This site poses a mixed chemical problem. The target's surface here is mostly helical, with greasy patches broken up by acidic side chains and bordered by loops that carry several basic ones. A binder must bury oily surface without stranding charge, and must place polar groups where they find partners.

The target is Mini-ribonuclease 3 from Cyanobacteriota, a relative of ribonuclease III; bacterial enzymes of this family help mature ribosomal RNA. The structures were modelled, and whether each change helped, hurt or did nothing was likewise computed, not measured.

Target sequence: MPNKKIDLGPAKQIPSESPPESNSRETNEVVNVRETPSLTKIPQSSLKQISPVSLAYIGDAIYELHVRTHYLLPHRKIADHHHQVVKQVRAESQAEHLQSIYSILTEEEKTWVKRGRNSVNKSPRKLAPGIYQQATGFETLLGYLYIANPSRLDHILNQIKI

Starting binder, 72 residues: MNDDDYANFAIIFLLIIELMMQRIRRLRKAGDPEEVERYAKELVDFINTKGEDYQKFREEWFEKRFDDDDDQ

The two are predicted to dock like this:
Amino acid sequence: MPNKKIDLGPAKQIPSESPPESNSRETNEVVNVRETPSLTKIPQSSLKQISPVSLAYIGDAIYELHVRTHYLLPHRKIADHHHQVVKQVRAESQAEHLQSIYSILTEEEKTWVKRGRNSVNKSPRKLAPGIYQQATGFETLLGYLYIANPSRLDHILNQIKI
Amino acid sequence: MNDDDYANFAIIFLLIIELMMQRIRRLRKAGDPEEVERYAKELVDFINTKGEDYQKFREEWFEKRFDDDDDQ
Repeated sequence: MPNKKIDLGPAKQIPSESPPESNSRETNEVVNVRETPSLTKIPQSSLKQISPVSLAYIGDAIYELHVRTHYLLPHRKIADHHHQVVKQVRAESQAEHLQSIYSILTEEEKTWVKRGRNSVNKSPRKLAPGIYQQATGFETLLGYLYIANPSRLDHILNQIKI
Repeated sequence: MNDDDYANFAIIFLLIIELMMQRIRRLRKAGDPEEVERYAKELVDFINTKGEDYQKFREEWFEKRFDDDDDQ
């Protein structure tokens, strides 16, 4: 496995003033845009008008994207990647994750979780009681953070062990 | 097939939201608070409209295939 003899030139600090920014090496531009806090500046009055169901829809997509990105490495076959993703995006897994991070949520974040839980009318499902509501609360939280505070979203997602 | 359609809708939805939020950022940077407020309302209306579509889609889609939904 010889692939380290190229580095002889100890970089020589080649005036490489950090040029490399755009290699589009990145997958989802959404992640890159989140580095700037100014993206969280929609008016509070508008933010409050977004329905919890709509935020849950956003959070569902956000979480699935996060899980899919997480399982890109180490390399694995597409079917195995899909299996891991399905395992993590199930309502039961989402409910467990919400429980694991609940203590680090702010009061405002807990309020959005509650609104998401309460937005679920009695949908008949085969899930154990409460699981669907908990998963919806989790998704609503993520959708809210995506719109309001992407840096906090990244922090929360990094605390989730998948 | 259904899973792919669902994922595609969600990803496109996210991309549109991101573009609209970037527009709001540019309007704020330009010092145009009335346009920020106006465009933020459009963003909210878009999100809520799609949330209603999503809820309807989800109810119809999952109700049809509730067996084996528990992939474990």

The binder is a pair of helices. In the starting model, helix 1 set F13, L14 and I17 against the target's Y57, I58, A61, I62 and Y146, while its Y6 hydrogen-bonded to target D60. Helix 2 laid V44 and I47 near target I50 and paired R58 with target E139. This was the first working design.

## M21→V, V44→W, R58→L

What M21→V, V44→W and R58→L did together, basically, was reduce predicted binding, so the starting design stayed in place. In helix 1, M21 had packed on target I147. In helix 2, V44 had packed on target S46, Q49 and I50, and R58 had lain on target Y132 while forming a salt bridge with E139. The mutant's pose was too uncertain to show what replaced these contacts. Leucine cannot supply arginine's charge, which probably contributed, but the three effects cannot be separated.

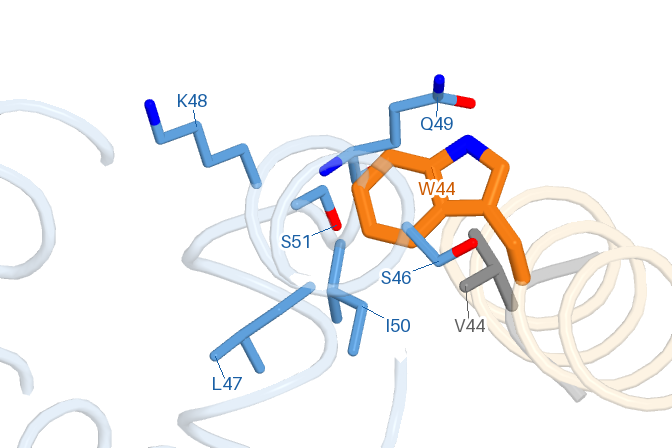
Close-up of V44→W laid onto the earlier design's pose, with the old side chain gray, the new one orange and target residues, including S46, Q49 and I50, blue. Here and below, any dashes link polar atoms that lie close in one sampled model; a bond that most other predictions lack is treated as absent in the text.

## P33→G

What the P33→G mutant did to predicted binding, relative to the working design, was essentially nothing, and the working design was kept. P33 sits in helix 2 and had no lasting contact with the target; neither did the glycine. Proline and glycine differ greatly in backbone freedom, but a swap this far from the target's side chains apparently had little to disturb.

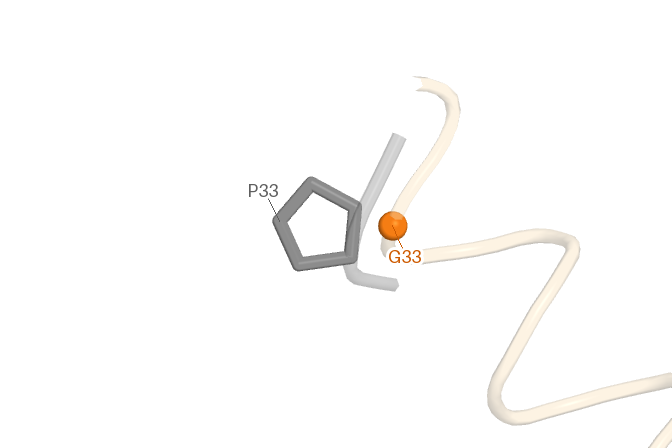
Close-up of P33→G, where no target residue is close enough to be drawn.

## F9→Y, V44→L, K50→N

In the mutant carrying F9→Y, V44→L and K50→N, the predicted interaction with the target was weakened, and the working design did not change. F9 in helix 1 and K50 in helix 2 had each made only slight contact with target Y57. V44 had the fuller role, against target S46, Q49 and I50. No reliable pose emerged for the mutant. Leucine is as oily as valine but larger, as tryptophan was, so crowding at position 44 is a possible reason, though not an isolated one.

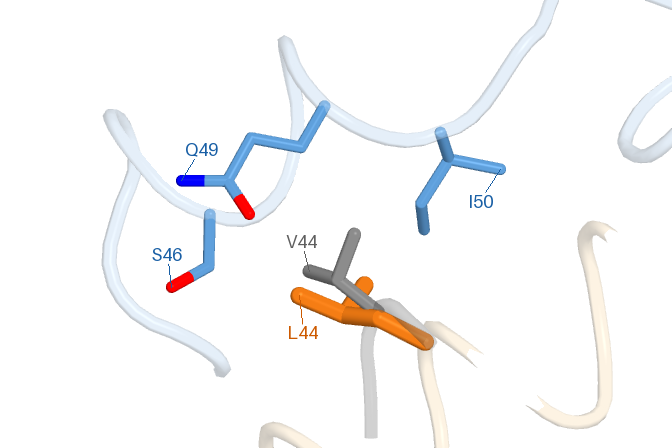
Close-up of V44→L, with target residues S46, Q49 and I50.

## D3→Y, A7→L, F66→S

As a variant of the working design, the D3→Y, A7→L, F66→S mutant was a far stronger predicted binder of the target, and it became the new working design. In helix 1, D3 had touched nothing steadily, whereas Y3 hydrogen-bonded to target E64. A7 had only grazed target R68; L7 packed on both E64 and R68. In helix 2, F66 had lacked a steady contact, and S66 lightly met target K126.

The whole pose also shifted: I11 now packed on target L65, N48 hydrogen-bonded to S51, and Y54 packed on D60. Replacing an acid near target E64 with a neutral tyrosine probably helped, but the credit belongs to the set.

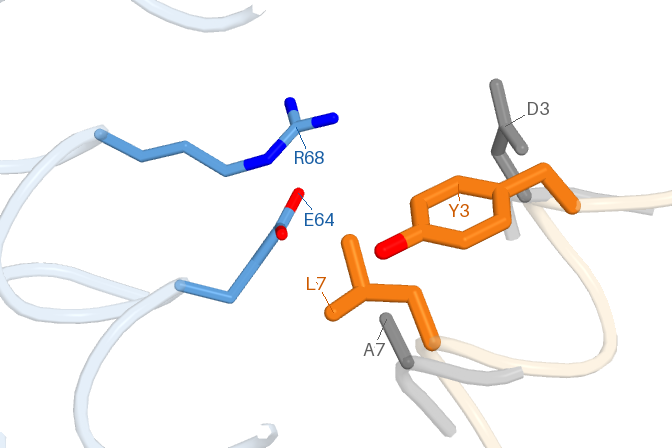
Close-up of A7→L and D3→Y, with target residues E64 and R68.

## I17→E, L43→S, N48→Y

The complex between the target and the I17→E, L43→S, N48→Y mutant was predicted to bind far less tightly than the working design, which therefore stood. I17 in helix 1 had packed on target I58. In helix 2, L43 had just brushed target I42, while N48 had hydrogen-bonded to the backbone of target Q49 and S51 and also to S51 and S54. The replacements could not be placed with any assurance. Putting a charged glutamate where isoleucine had met isoleucine is a likely source of trouble, though the other two mutations may share the blame.

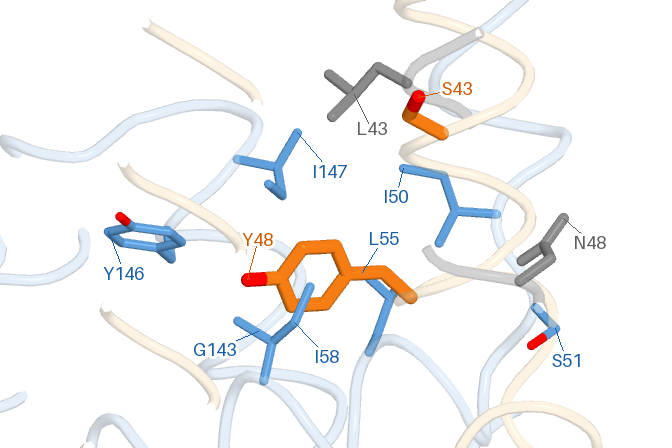
Close-up of N48→Y and L43→S laid onto the earlier design's pose, with target residues including I50, S51 and I58.

## A10→E

Quick pass on A10→E: it seemed to hurt predicted binding, and the working design was retained. A10, in helix 1, had made light contact with target Y57 and A61. The longer glutamate packed on Y57, D60 and A61, so contact actually grew, but it brought a negative charge close to the negative D60. The neighboring I11 also lost its packing on target L65. Repulsion between the two acids is the likeliest reason, and here a single mutation carries the whole effect.

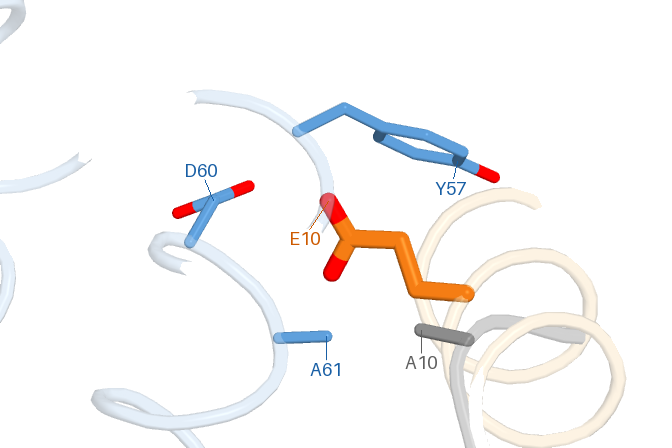
Close-up of A10→E, with target residues Y57, D60 and A61.

## Y3→L, L7→M, A40→R

What Y3→L, L7→M and A40→R did, basically, was leave predicted binding about as it was, so nothing was carried forward. In helix 1, L3 lost the hydrogen bond that Y3 had made to target E64, and M7 packed on D60, A61 and E64 where L7 had packed on E64 and R68. In helix 2, R40 still packed on target P43, as A40 had.

Elsewhere, A10 gained packing on target Y57 and a hydrogen bond to it from its own backbone, and N48 packed on I50. Against that, V36 lost P43, and N48 lost its hydrogen bonds to the S51 and S54 side chains. These gains and losses may simply have offset each other.

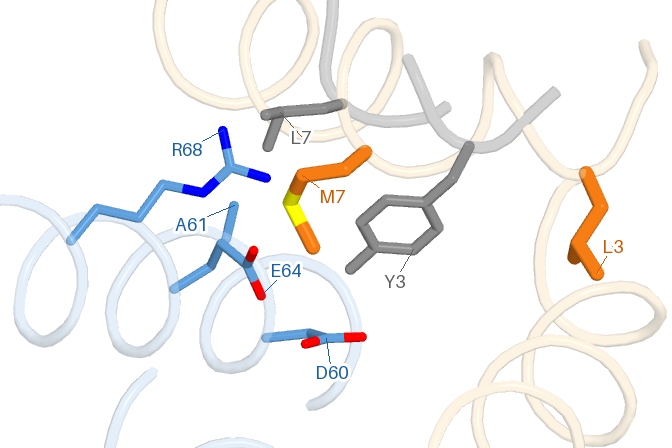
Close-up of L7→M and Y3→L, with target residues D60, A61, E64 and R68.

## R28→Y, E37→R, E59→M

What the R28→Y, E37→R, E59→M mutant did to predicted binding, relative to the working design, was improve it, and it became the new working design. At the end of helix 1, R28 had hydrogen-bonded to the backbone of target K41; Y28 packed on K41 instead. In helix 2, E37 had packed on target P43, which R37 only grazed. E59 had packed on target K122, whereas M59 reached S123, P124 and Y132.

Around P43, packing by V36 and A40 was lost, while I24 gained contact with target K41. Methionine's oily side chain plausibly suits a proline and a tyrosine better than glutamate does, but the gain was not traced to any one mutation.

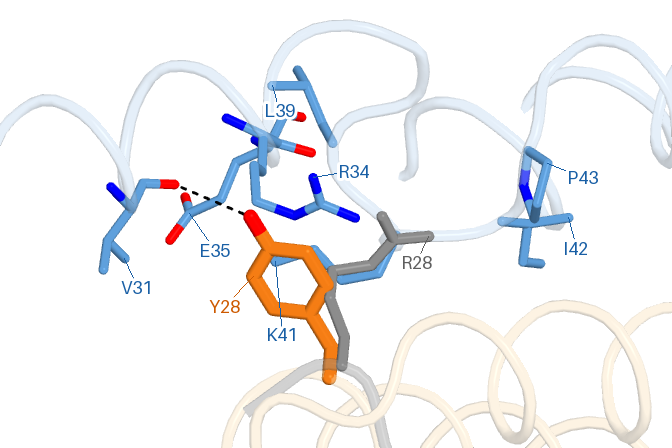
Close-up of R28→Y, with target residues including K41, I42 and P43.

## Y6→A, L7→I, R58→T

In the Y6→A, L7→I, R58→T mutant, the predicted interaction with the target was greatly weakened, and the working design held. In helix 1, Y6 had packed on target Y57 and hydrogen-bonded to D60, and L7 had packed on E64. In helix 2, R58 had packed on target A56 and T136, hydrogen-bonded to Y132 and T136, and formed a salt bridge with E139. No trustworthy pose showed what remained. Alanine has neither a ring nor a hydroxyl, and threonine has no charge, so losses at 6 and 58 both look costly, but they were not tested apart.

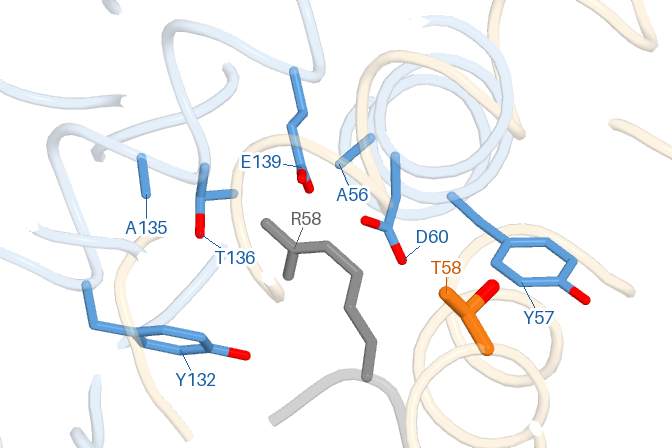
Close-up of R58→T laid onto the earlier design's pose, with target residues including D60, Y132, T136 and E139.

## L14→Y

As a variant of the working design, L14→Y was a far weaker predicted binder of the target, so L14 stayed. This leucine, in the middle of helix 1, had packed on target I58, A61, I62 and Y146. The tyrosine kept I62 and Y146 but lost I58 and A61. Farther along the helix, M21 lost target I42 and I24 lost K41; a new contact between R58 and target Y132 did not compensate. A bulkier ring with a polar hydroxyl probably fits this oily pocket poorly, and no other mutation clouds the result.

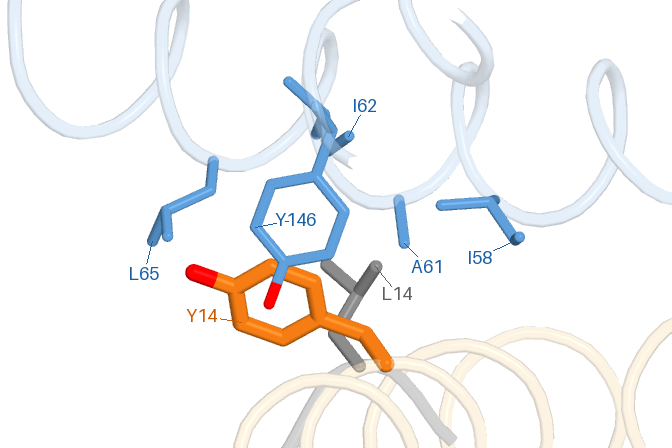
Close-up of L14→Y, with target residues I58, A61, I62, L65 and Y146.

## L7→D, D67→W, D71→F

The complex between the target and the L7→D, D67→W, D71→F mutant was predicted to bind far less tightly than the working design, which was kept. In helix 1, D7 formed a salt bridge with target R68 but sat close to the like-charged E64, on which L7 had packed. In helix 2, W67 still packed on target K126 but gave up D67's salt bridge with it. Position 71, in the tail, had no steady contact either way. L14 also lost target I58, while R58 gained Y132. Repulsion at E64 and the lost charge pairing at K126 are both plausible causes.

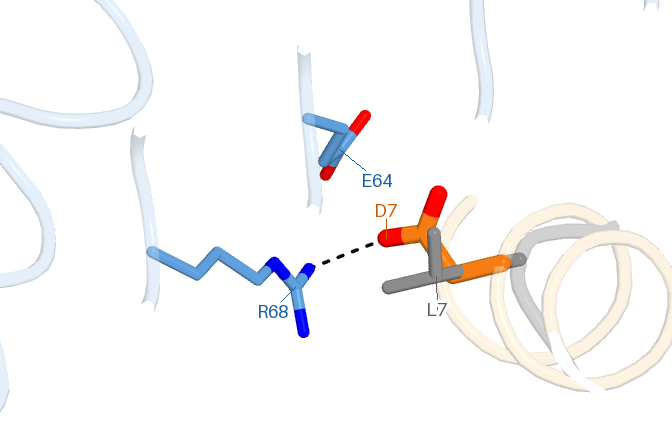
Close-up of L7→D, with target residues E64 and R68.

## Y54→M

Quick pass on Y54→M: it seemed to help predicted binding, and this mutant became the working design. Position 54 lies in helix 2, and both the tyrosine and the methionine packed on target Y57. The differences appeared around it: Y3 now packed on target E64, F9 packed on Y57, and the backbone of E52 hydrogen-bonded to S54. Methionine is oily and flexible, which may have let its neighbors settle closer, but the direct contacts at 54 do not explain the gain by themselves. The mutation was made alone, so the credit is its own.

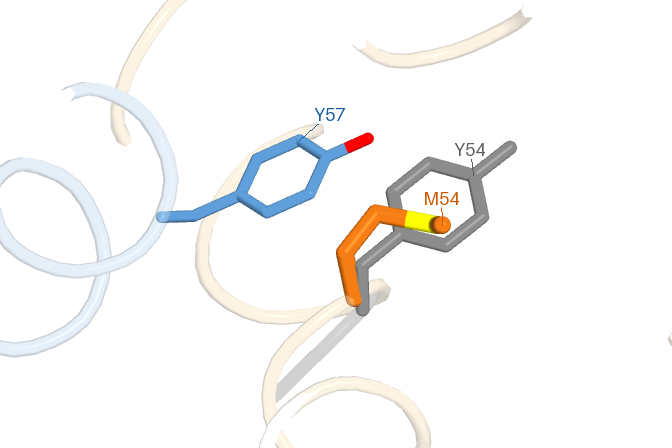
Close-up of Y54→M, with target residue Y57.

## L43→Y, I47→F, N48→T

What L43→Y, I47→F and N48→T did, basically, was sharply reduce predicted binding, and the working design was unchanged. All three sit in helix 2. L43 had only skimmed target I42. I47 had packed on target I50 and I58, and its backbone had hydrogen-bonded to S54. N48 had used its side chain to hydrogen-bond to the backbone of Q49 and S51, packed on I50, and made a backbone hydrogen bond to S54. The new pose was too doubtful to interpret. Threonine, like the tyrosine tried earlier, lacks asparagine's amide, a probable but unisolated loss.

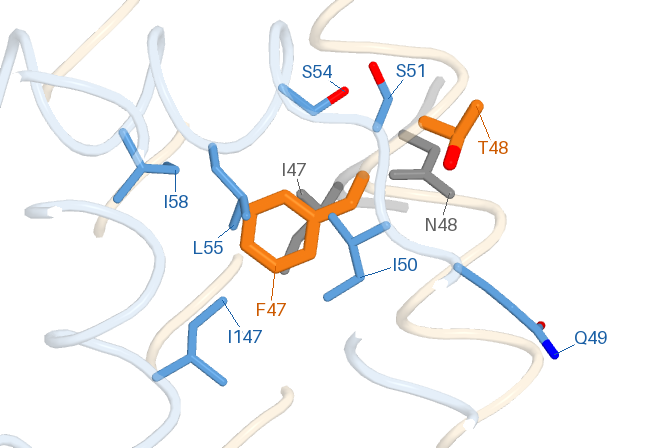
Close-up of I47→F and N48→T, with target residues including Q49, I50, S51, S54 and I58.

## I17→L, R25→A, T49→A

What the I17→L, R25→A, T49→A mutant did to predicted binding, relative to the working design, was essentially nothing, so it was not adopted. In helix 1, L17 kept I17's packing on target I58 and added Y146, while position 25 brushed target K41 with either residue. T49, in helix 2, had no steady contact before or after. I47 gained packing on target S54, but F9 lost Y57, and backbone hydrogen bonds from A10 to Y57 and from N48 to S54 disappeared. Leucine is as oily as isoleucine, which probably explains why position 17 tolerated it.

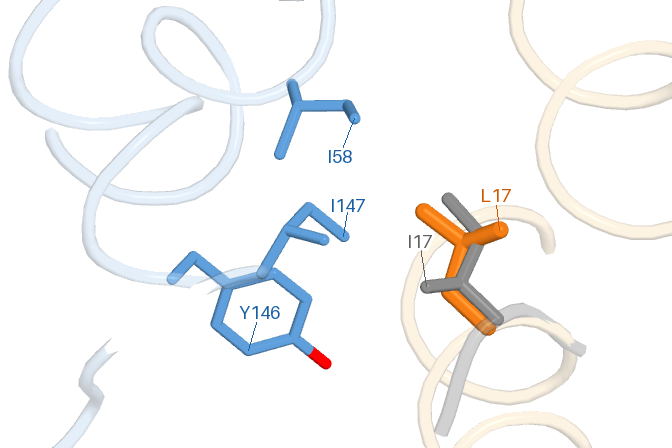
Close-up of I17→L, with target residues I58, Y146 and I147.

## I11→F, V36→Y, K41→Q

In the I11→F, V36→Y, K41→Q mutant, the predicted interaction with the target was preserved but not improved, and the working design stayed. In helix 1, F11 packed on target A61 and E64 as well as the L65 that I11 had covered. In helix 2, Y36 kept packing on target P43 and added a hydrogen bond to the backbone of target K41, and the binder's own residue 41, now glutamine, hydrogen-bonded to target Q49.

E63 also gained hydrogen bonds to the backbone of target R125 and K126. Yet L7 lost R68, I24 lost target K41, and F62 lost R90. Those losses may have cancelled the gains.

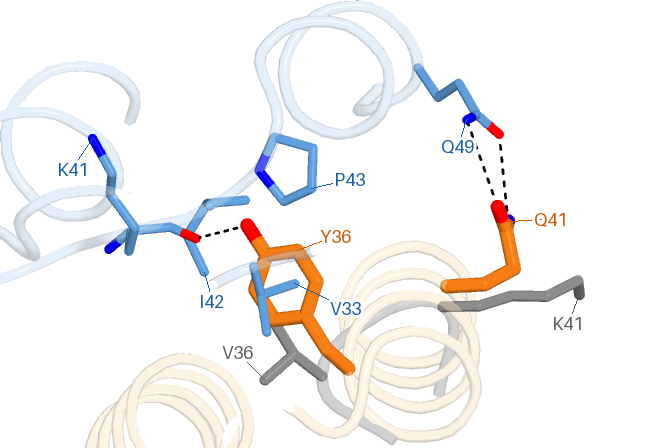
Close-up of V36→Y and K41→Q, with target residues V33, K41, I42, P43 and Q49.

## Y3→I, E18→L, R58→Q

As a variant of the working design, the Y3→I, E18→L, R58→Q mutant was a far weaker predicted binder of the target, and the working design remained. In helix 1, Y3 had packed on and hydrogen-bonded to target E64, and E18 had hydrogen-bonded to Y146. In helix 2, R58 had packed on A56, D60 and T136, hydrogen-bonded to Y132 and T136, and paired with E139. The model gave no firm placement for the replacements. Glutamine is polar but uncharged, so it cannot form the salt bridge to E139; that probably mattered, alongside two other lost polar groups.

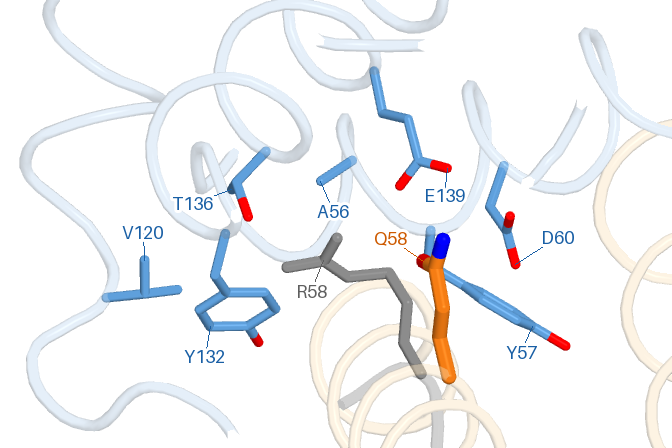
Close-up of R58→Q laid onto the earlier design's pose, with target residues including D60, Y132, T136 and E139.

## I47→M, R58→A, R65→E

The complex between the target and the I47→M, R58→A, R65→E mutant was predicted to bind far less tightly than the working design, which was kept. All three positions are in helix 2. I47 had packed on target I50 and I58, and R58 had held its network around Y132, T136 and E139. R65 had formed salt bridges with target D60 and E64, hydrogen-bonded to the backbone of V89, and packed on V89 and R90. Again the mutant's contacts could not be read. Glutamate at 65 would face those two acids with the wrong charge, a likely penalty on top of losing R58.

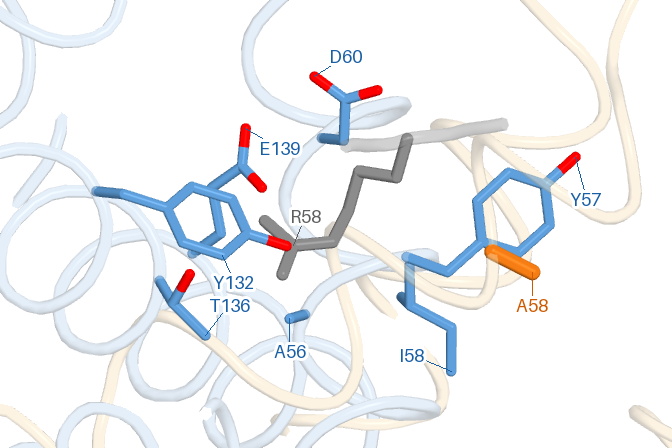
Close-up of R58→A laid onto the earlier design's pose, with target residues including A56, D60, Y132, T136 and E139.

## The final design

The best design overall was the Y54→M mutant, which also carried D3→Y, A7→L, F66→S, R28→Y, E37→R and E59→M. It was predicted to bind far better than the starting design.

Final binder: MNYDDYLNFAIIFLLIIELMMQRIRRLYKAGDPEEVRRYAKELVDFINTKGEDMQKFRMEWFEKRSDDDDDQ

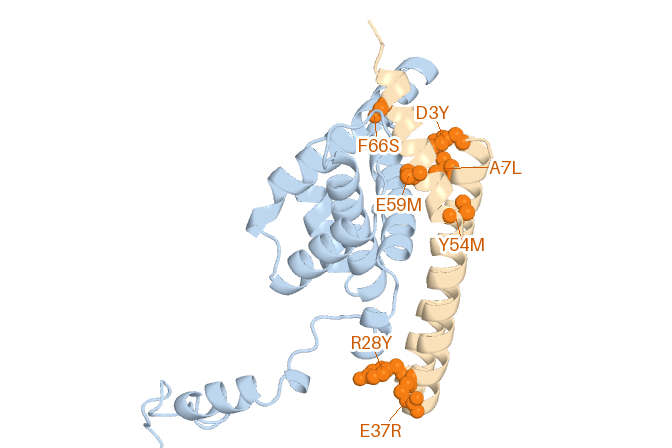
The whole final complex, target pale blue and binder pale orange, with the side chains that differ from the start shown as orange spheres.

## What this target wants from a binder

The predictions favor an oily stripe along helix 1. L14 is the clearest case: it needs a compact, greasy side chain against target I58, A61, I62 and Y146, and tyrosine alone did great harm. Position 17 accepted leucine for isoleucine, while glutamate appeared in a mutant that failed badly. At position 10, small alanine is favored, since glutamate alone hurt beside target D60.

The acids D60, E64 and E139 call for neutral or positive partners. R58 is the apparent anchor of helix 2: leucine, threonine, glutamine and alanine all came with losses, though always in company. R65 probably serves D60 and E64 in the same way. Near E64, an oily residue at 7 looks suitable and aspartate risky, but isoleucine also sat in a failed mutant, so shape may matter too. Y3 joined the large early gain, yet a mutant with leucine there held level, so its hydrogen bond may be dispensable.

Around target I50, the predictions favor keeping V44, I47 and N48, whose replacements all came in weaker mutants, none of them isolated. Methionine at 54 is supported on its own; at 59 it is supported only as part of a set. Above all, new contacts are not enough: A10→E added some and still lost, so charge and fit deserve checking before contact is counted as gain.